Editing a minibinder against an HPt domain-containing protein from Heterosigma akashiwo

Target sequence: MASSKEKKDDDEIIGWEAALEQCAGDEEFLQELLQDFSVETAAHFQALQKAVDALTPEDTAGDEADAIRRAAHSIKGAAANLMCNKLRDAAQSLEKTGMQGVSGEIEGDSFIELATEGLATLESEVKALDEELAERGIQ

Starting binder sequence: MIAKKIERLLKAIGHFIKSAKEQGFVDGSSLEEFEEILEAFEKVDVDDDDALYDFLLYAEEKFSEIIDSDSLKNAVQKRIEKLLEEAQ

In silico complex, binder last:
Amino acid sequence: MASSKEKKDDDEIIGWEAALEQCAGDEEFLQELLQDFSVETAAHFQALQKAVDALTPEDTAGDEADAIRRAAHSIKGAAANLMCNKLRDAAQSLEKTGMQGVSGEIEGDSFIELATEGLATLESEVKALDEELAERGIQ
Amino acid sequence: MIAKKIERLLKAIGHFIKSAKEQGFVDGSSLEEFEEILEAFEKVDVDDDDALYDFLLYAEEKFSEIIDSDSLKNAVQKRIEKLLEEAQ
């Protein structure tokens, strides 16, 4: 029972108490940061969608795989800073997939399938974040 | 007062830089540069609004160089611009 309580912040869309503490208790600064974060996450997600859509089985180690890695890396960093652990984890998984494409560890149709699955998971978490922010009036 | 608002902002930025370093998003040089900014603030006469203004200009430039997160960089820049207006 104690272990489930210890994971409660990790299961939240936004760890609000921890995020506010990260901002030194400045609610206005946290709200400004979350607004900018939402806009930039949406932009990175669109870049991810574009890169995944452009993949071909013949070229899964090139610019598109690197674009997937870079955009996922950016979402992961911002989400981690704002205690959005589910979004961070989805972005981390997709970043790993992108790195595996760049390195050639995974290629072709297998890479495209993993990238498509990772993008769908990330999309679900972005939508959950947007819903949480809307509930708080931060849009 | 302006100095207390600057202290609060620096505390928040420090939390973000430390967290980002622990997660591999910034290297140790970003933390070292942040510490230089803190040392510079420690030398500012907090009752001297011109010195606070000059510090804020310095901090704005340095944070634009060391903060990688676009959302954090933008929020910090907006807050510093507000403080610059208050210092005038």

The site on the target is mostly helical. It includes a stretch from Glu21 to Asp26 that runs into a loop, a helix carrying Phe29 and Leu33 among the acidic Glu28, Glu32, Asp36 and Glu40, and a patch from His73 to Met83. The 88-residue binder faces it with helix 1, the following loop and helix 4.

All structures and binding outcomes here are computed, and none has been measured. Each step edits the binder and is compared with the working design, the best one up to that point.

Step 1. What does Arg79→Lys do in helix 4?

Prediction: Binding is improved. Arg79 forms salt bridges with the target's Asp26 and Glu32 and rests against its Phe29. Lysine keeps the Asp26 bridge and pairs with Glu28, while the binder's Lys78 picks up Glu32. The positive charge is retained, and the gain may come from spreading the pairings more widely over this acidic surface. Lys79 enters the working design.

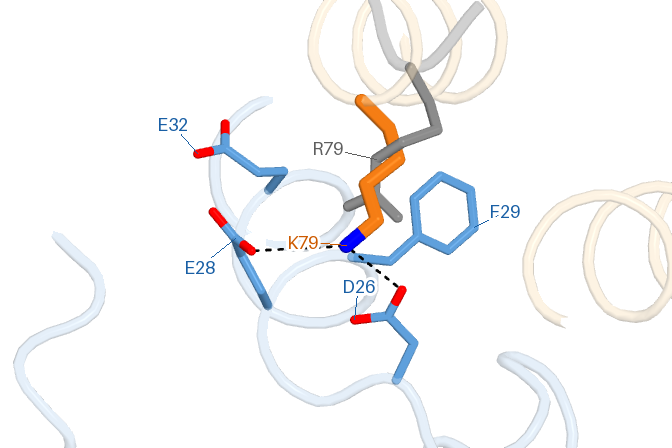
Arg79→Lys beside target Asp26, Glu28, Phe29 and Glu32, with the old side chain gray, the new one orange and target residues blue. Dashes in these pictures mark polar contacts in a single prediction; the text goes by what most predictions agree on, which may be fewer bonds.

Step 2. How does the binder fare with Ser19→Met/Phe25→Tyr?

Prediction: Affinity is higher. In helix 1, Ser19 gives up a hydrogen bond to the target's Gln22, and the longer methionine lies against the target's Asn81. In the loop, tyrosine keeps phenylalanine's contact with target His73 and Gly77 and adds hydrogen bonds to their backbone, which its hydroxyl makes possible. Either edit could account for the gain, and both are carried forward.

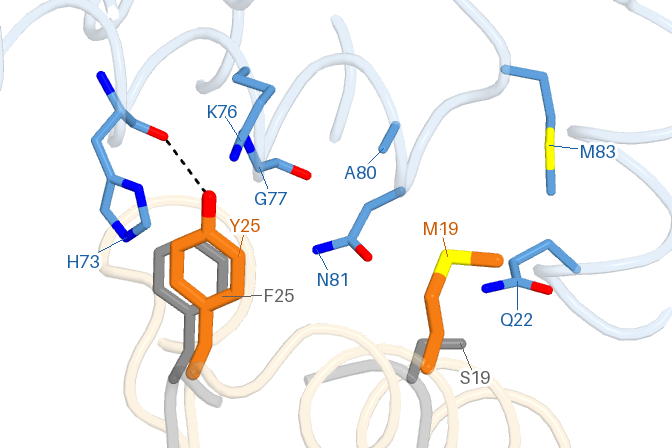
Ser19→Met/Phe25→Tyr with target Gln22, His73, Gly77 and Asn81 among the residues drawn.

Step 3. What follows from Ala12→Ile/Leu72→Asp?

Prediction: The variant scores far below the working design, and the binder can no longer be placed reliably. Ala12 in helix 1 sits against the target's Cys23 and Phe29, and Leu72 in helix 4 against its Phe29 and Leu33. Isoleucine may crowd a snug spot, and aspartate would bring a charge onto a hydrophobic patch. Their effects cannot be separated, and neither is kept.

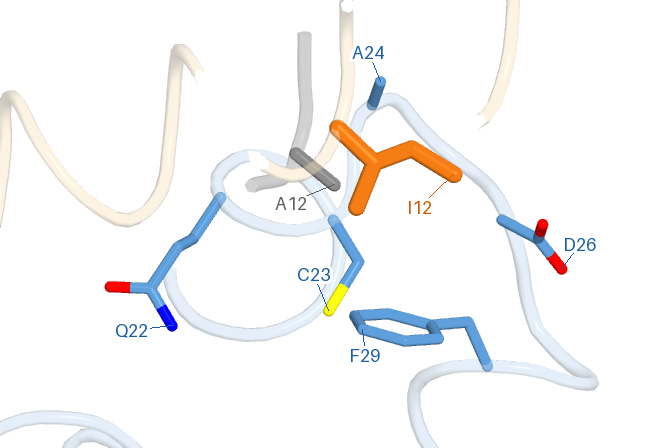
Ala12→Ile near target Cys23, Ala24 and Phe29.

Step 4. What happens with Phe16→Tyr/Lys82→Met?

Prediction: Binding is greatly reduced, with no dependable model of the complex. Phe16 in helix 1 nestles among the target's Gln22, Cys23, Leu33, Asn81 and Leu82, where an added hydroxyl might lack room or a hydrogen-bond partner. Methionine at 82, in helix 4, cannot maintain lysine's salt bridge to target Glu28. Either change could be responsible, and the working design stays as it is.

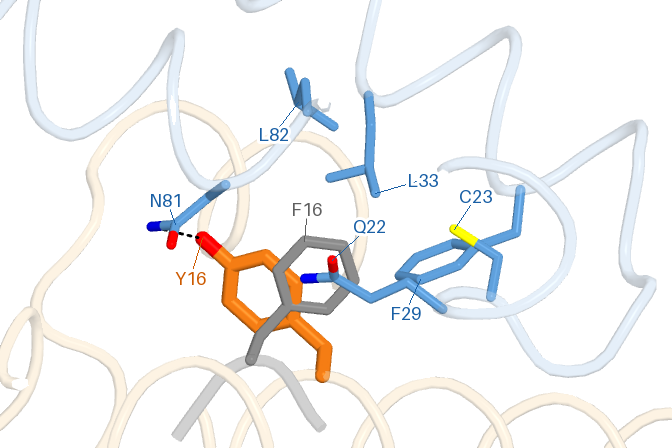
Phe16→Tyr among target Gln22, Cys23, Phe29, Leu33, Asn81 and Leu82.

Step 5. What about Leu9→Ile/Phe16→Tyr?

Prediction: Affinity is much lower, and the binder's position is again uncertain. Leu9 in helix 1 touches the target's Phe29, and isoleucine, which branches closer to the backbone, may fit there differently. Tyr16 is shared with the previous step, so suspicion falls on it, although it is not tested alone. Both edits are dropped.

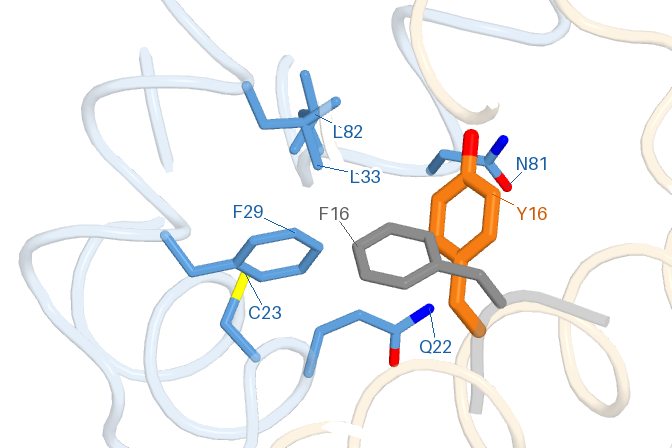
Phe16→Tyr laid onto the earlier design's pose, near target Cys23, Leu33, Asn81 and Leu82.

Step 6. What is the effect of Lys11→Trp in helix 1?

Prediction: The edit strongly destabilizes the complex. Tryptophan touches the target's Ala24 just as lysine does, but neighboring contacts suffer. The binder's His15 loses its hydrogen bonds to the backbone of target Glu21 and Gln22, and its Phe16 loses touch with target Leu82. The bulky ring probably shifts how helix 1 sits. Lys11 stays.

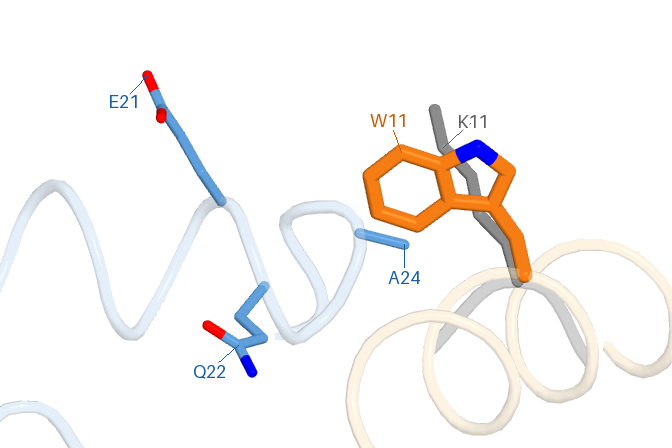
Lys11→Trp beside target Glu21, Gln22 and Ala24.

Step 7. How does His15→Asn, one helical turn along, compare?

Prediction: Binding is essentially unchanged. Histidine hydrogen-bonds to the backbone of the target's Glu21 and Gln22. Asparagine loses the Glu21 bond but keeps both the bond to Gln22 and the contact with it. A smaller polar group seems sufficient here, which also suggests that losing the Glu21 bond does not by itself explain step 6. The working design keeps His15.

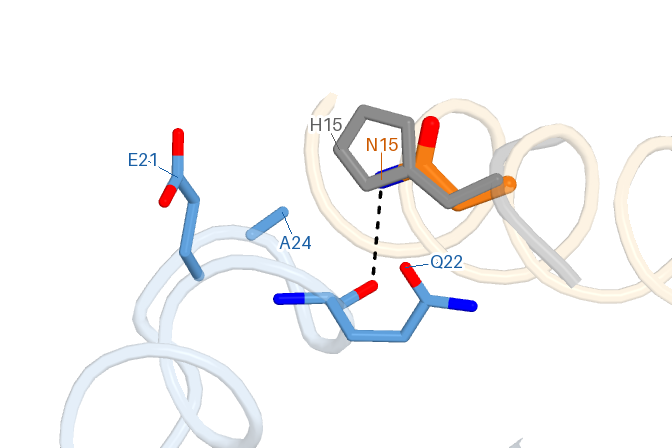
His15→Asn next to target Glu21, Gln22 and Ala24.

Step 8. What does Ala75→Leu bring to helix 4?

Prediction: This variant scores below the working design. Alanine lies against the target's Phe29 and Leu33, and leucine touches both while also reaching Glu32. Elsewhere, the binder's Ala12 loses contact with Phe29 and its Asn74 loses a hydrogen bond to target Asp36. The larger side chain may prop the surfaces apart, costing more than it adds. Ala75 is retained.

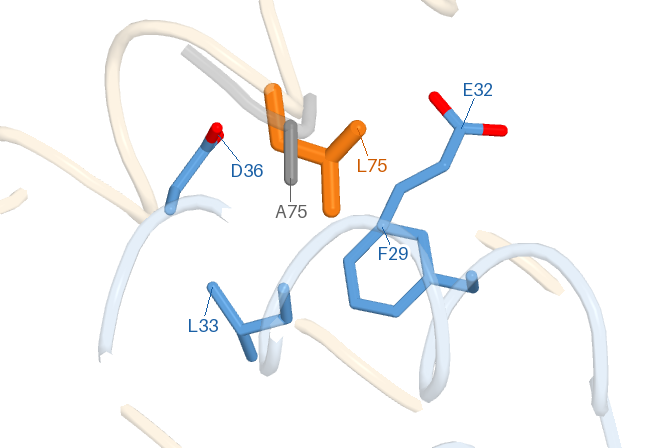
Ala75→Leu facing target Phe29, Glu32, Leu33 and Asp36.

Step 9. What comes of Asn74→His, next door?

Prediction: Affinity stays about level. Histidine preserves asparagine's hydrogen bond to the target's Asp36 and also leans against that residue, while the binder's Lys82 gains a salt bridge to target Glu32. Both side chains can donate a hydrogen bond to a carboxylate, which may make them interchangeable here. The extra contacts bring no clear benefit, and Asn74 remains.

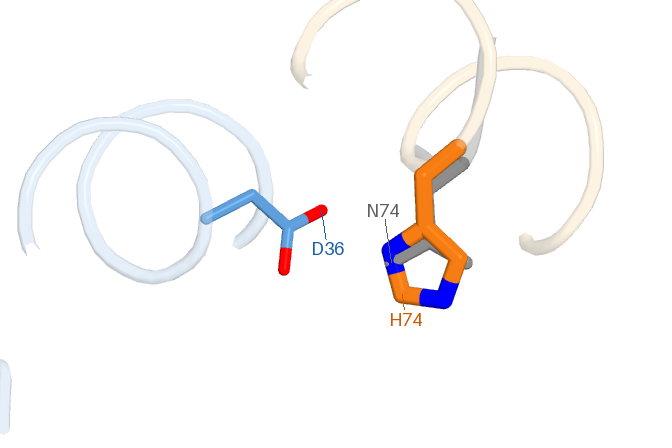
Asn74→His beside target Asp36.

Step 10. Where does Phe16→Tyr/Lys79→Glu leave the design?

Prediction: It falls far below the working design, with no trustworthy binding arrangement. Lys79 pairs with the target's Asp26 and touches its Phe29, so glutamate would put a negative charge beside an acidic residue. Tyr16 again alters the ring that sits among target Cys23, Leu33 and Leu82. It is common to steps 4, 5 and 10, but each partner edit could also do harm. Neither edit is adopted.

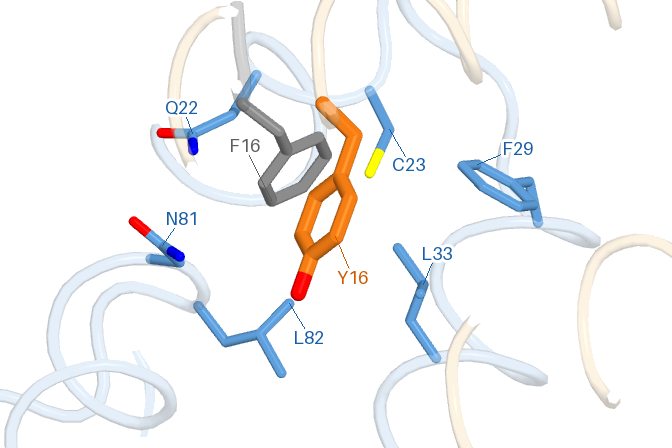
Phe16→Tyr surrounded by target Gln22, Cys23, Leu33, Asn81 and Leu82.

Step 11. How does helix 1 respond to Arg8→Phe?

Prediction: Binding is reduced. Arginine hydrogen-bonds to the backbone of Ala24 and Gly25 in the target's loop and lies along its Asp26. Phenylalanine has no side-chain donor to offer and only grazes Ala24. This loop appears to favor a long polar group that can reach its backbone, so Arg8 stays.

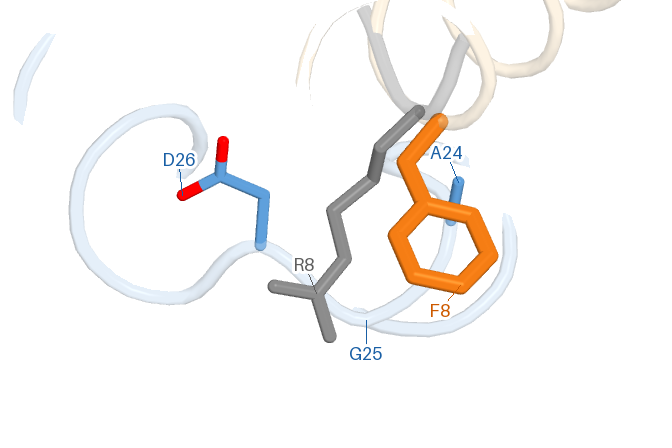
Arg8→Phe at the target loop of Ala24, Gly25 and Asp26.

Step 12. What results from Ala75→Tyr?

Prediction: The complex is severely destabilized, and the binder has no well-defined placement. Tyrosine puts a large ring where alanine's methyl group meets the target's Phe29 and Leu33. With leucine unfavorable in step 8 and tyrosine more so, the likely explanation is a lack of room. The edit is discarded.

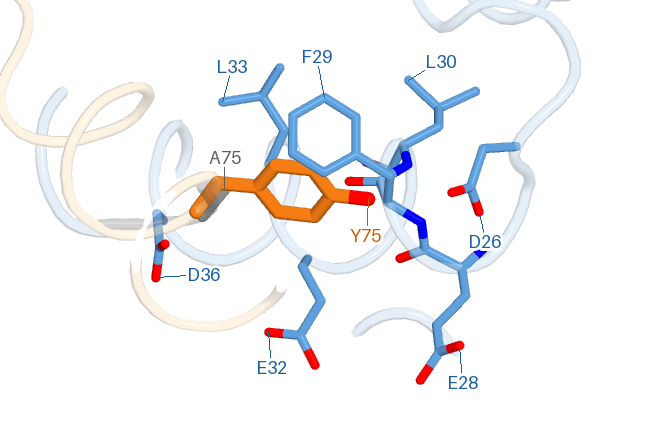
Ala75→Tyr laid onto the earlier design's pose, near target Phe29, Glu32, Leu33 and Asp36.

Step 13. What does Ala20→Asp do in helix 1?

Prediction: The variant scores above the working design. Alanine has no lasting contact with the target, whereas aspartate forms a hydrogen bond to the target's Asn81. A carboxylate is a good acceptor for an amide, and the gain plausibly comes from adding this bond at a previously unused position. Asp20 joins the working design.

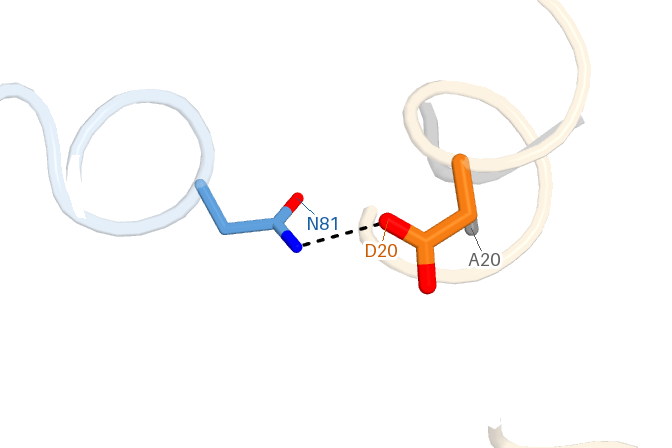
Ala20→Asp beside target Asn81.

Step 14. What is the outcome of Met1→Ser?

Prediction: Affinity is about the same. This residue sits at the very start of the binder chain, and neither methionine nor serine makes steady contact with the target. The interface apparently has little to gain or lose from it, and Met1 is left in place.

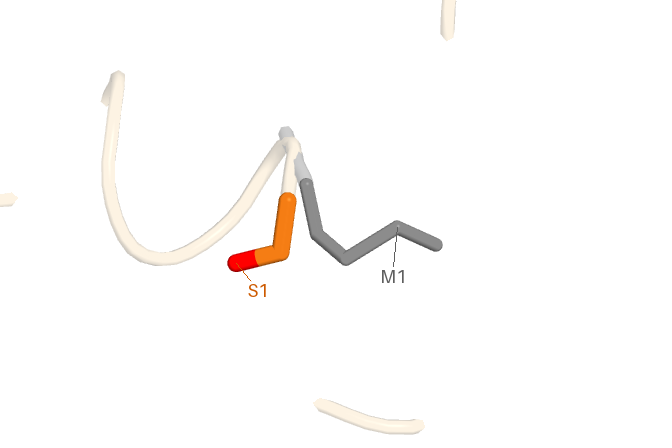
Met1→Ser, with no target residue close enough to be drawn.

Step 15. How does Lys78→Leu play out in helix 4?

Prediction: The variant ranks roughly level with the working design. Lysine forms salt bridges with the target's Glu32 and Asp36, while leucine merely brushes Glu32. The contacts do not explain why this costs so little, though salt bridges exposed to water often contribute less than they appear to. Lys78 is kept.

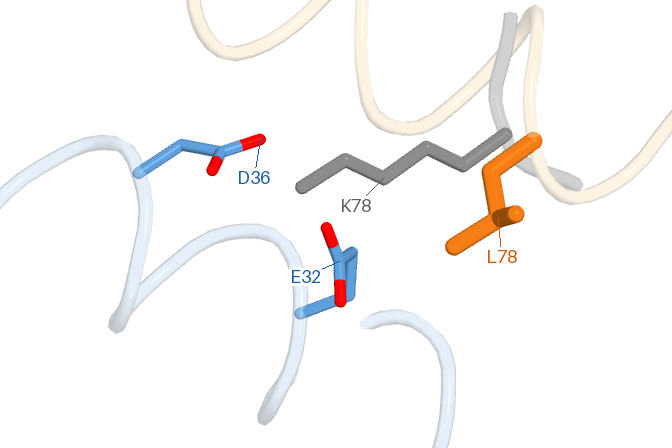
Lys78→Leu opposite target Glu32 and Asp36.

Step 16. What changes with Lys82→Arg?

Prediction: Binding holds steady. Arginine keeps lysine's salt bridge to the target's Glu28 and adds one to Glu32, but the binder's Lys78 loses its own pairing with Glu32. The acidic residue seems simply to change partners, with no net advantage. The working design retains Lys82.

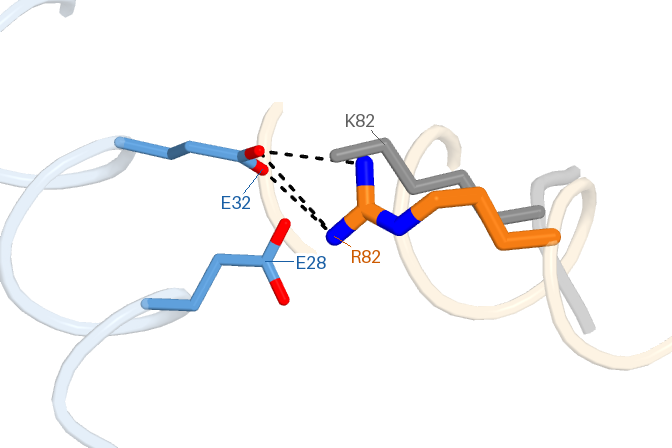
Lys82→Arg near target Glu28 and Glu32.

Step 17. What effect does Ile6→Val have in helix 1?

Prediction: The complex is about as stable as before. Neither residue is in consistent contact with the target. Valine is a slightly smaller branched, hydrophobic side chain, and the binder seems to absorb the difference. Ile6 stays.

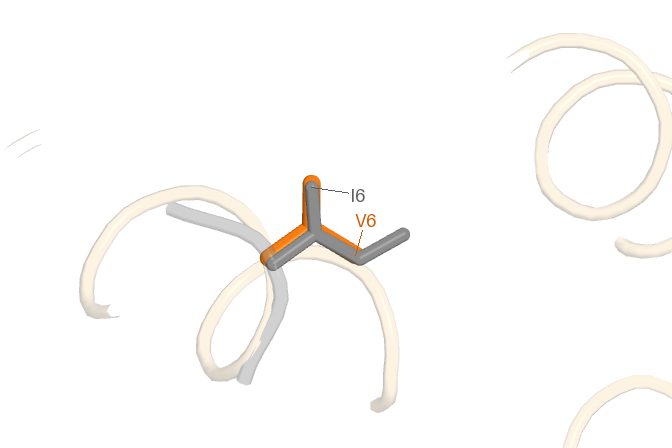
Ile6→Val, with no target residue near enough to be shown.

Step 18. How does Lys78→Arg compare with the working design?

Prediction: There is no appreciable change in affinity. Arginine makes the same salt bridges to the target's Glu32 and Asp36 as lysine does. Since leucine also performs similarly, this position appears fairly tolerant. The edit is not carried forward.

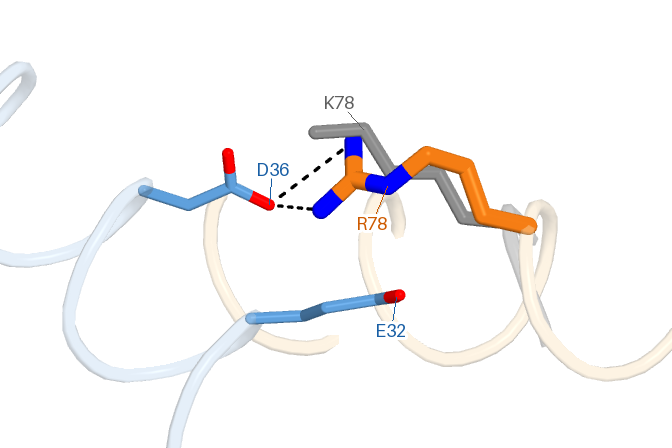
Lys78→Arg facing target Glu32 and Asp36.

The best design overall is the one from step 13, carrying Ser19→Met/Ala20→Asp/Phe25→Tyr/Arg79→Lys. Its predicted binding is far better than that of the starting binder, and its interface is modelled with confidence.

Final binder sequence: MIAKKIERLLKAIGHFIKMDKEQGYVDGSSLEEFEEILEAFEKVDVDDDDALYDFLLYAEEKFSEIIDSDSLKNAVQKKIEKLLEEAQ

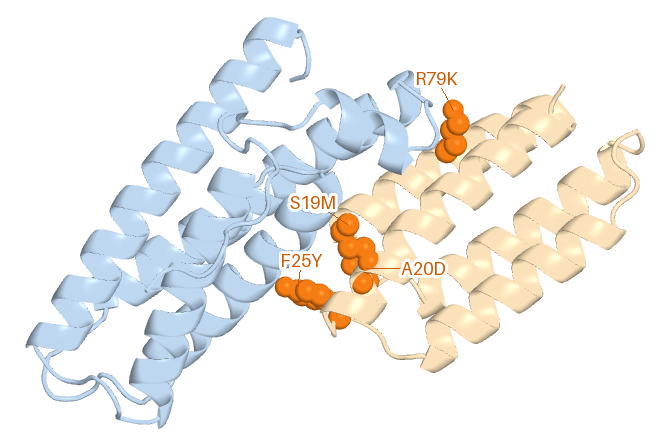
The whole final complex, with the target pale blue, the binder pale orange and the side chains that differ from the start as orange spheres.

For this target, the predictions favor a close-fitting hydrophobic center. Binder Leu9, Ala12, Phe16, Leu72, Ala75 and Val76 cover the patch formed by target Cys23, Phe29, Leu33 and Leu82. Position 75 does best small, as alanine. Tyrosine at 16, isoleucine at 9 or 12 and aspartate at 72 are reasonable to avoid, though each is tested only alongside another edit.

Around that center, the predictions favor hydrogen-bonding side chains on the binder: arginine at 8 for the backbone of target Ala24 and Gly25, histidine or asparagine at 15 for target Gln22, and aspartate at 20 for target Asn81. Met19 against Asn81 and Tyr25 against target His73 and Gly77 are favored as a pair. Phenylalanine at 8 and tryptophan at 11 both lower predicted affinity.

Facing the target's acidic Asp26, Glu28 and Glu32, the predictions favor lysine over arginine at binder position 79, with glutamate there suspect, and accept either lysine or arginine at 82. Position 78 tolerates even leucine, and extra salt bridges in this area bring no assured gain in predicted binding.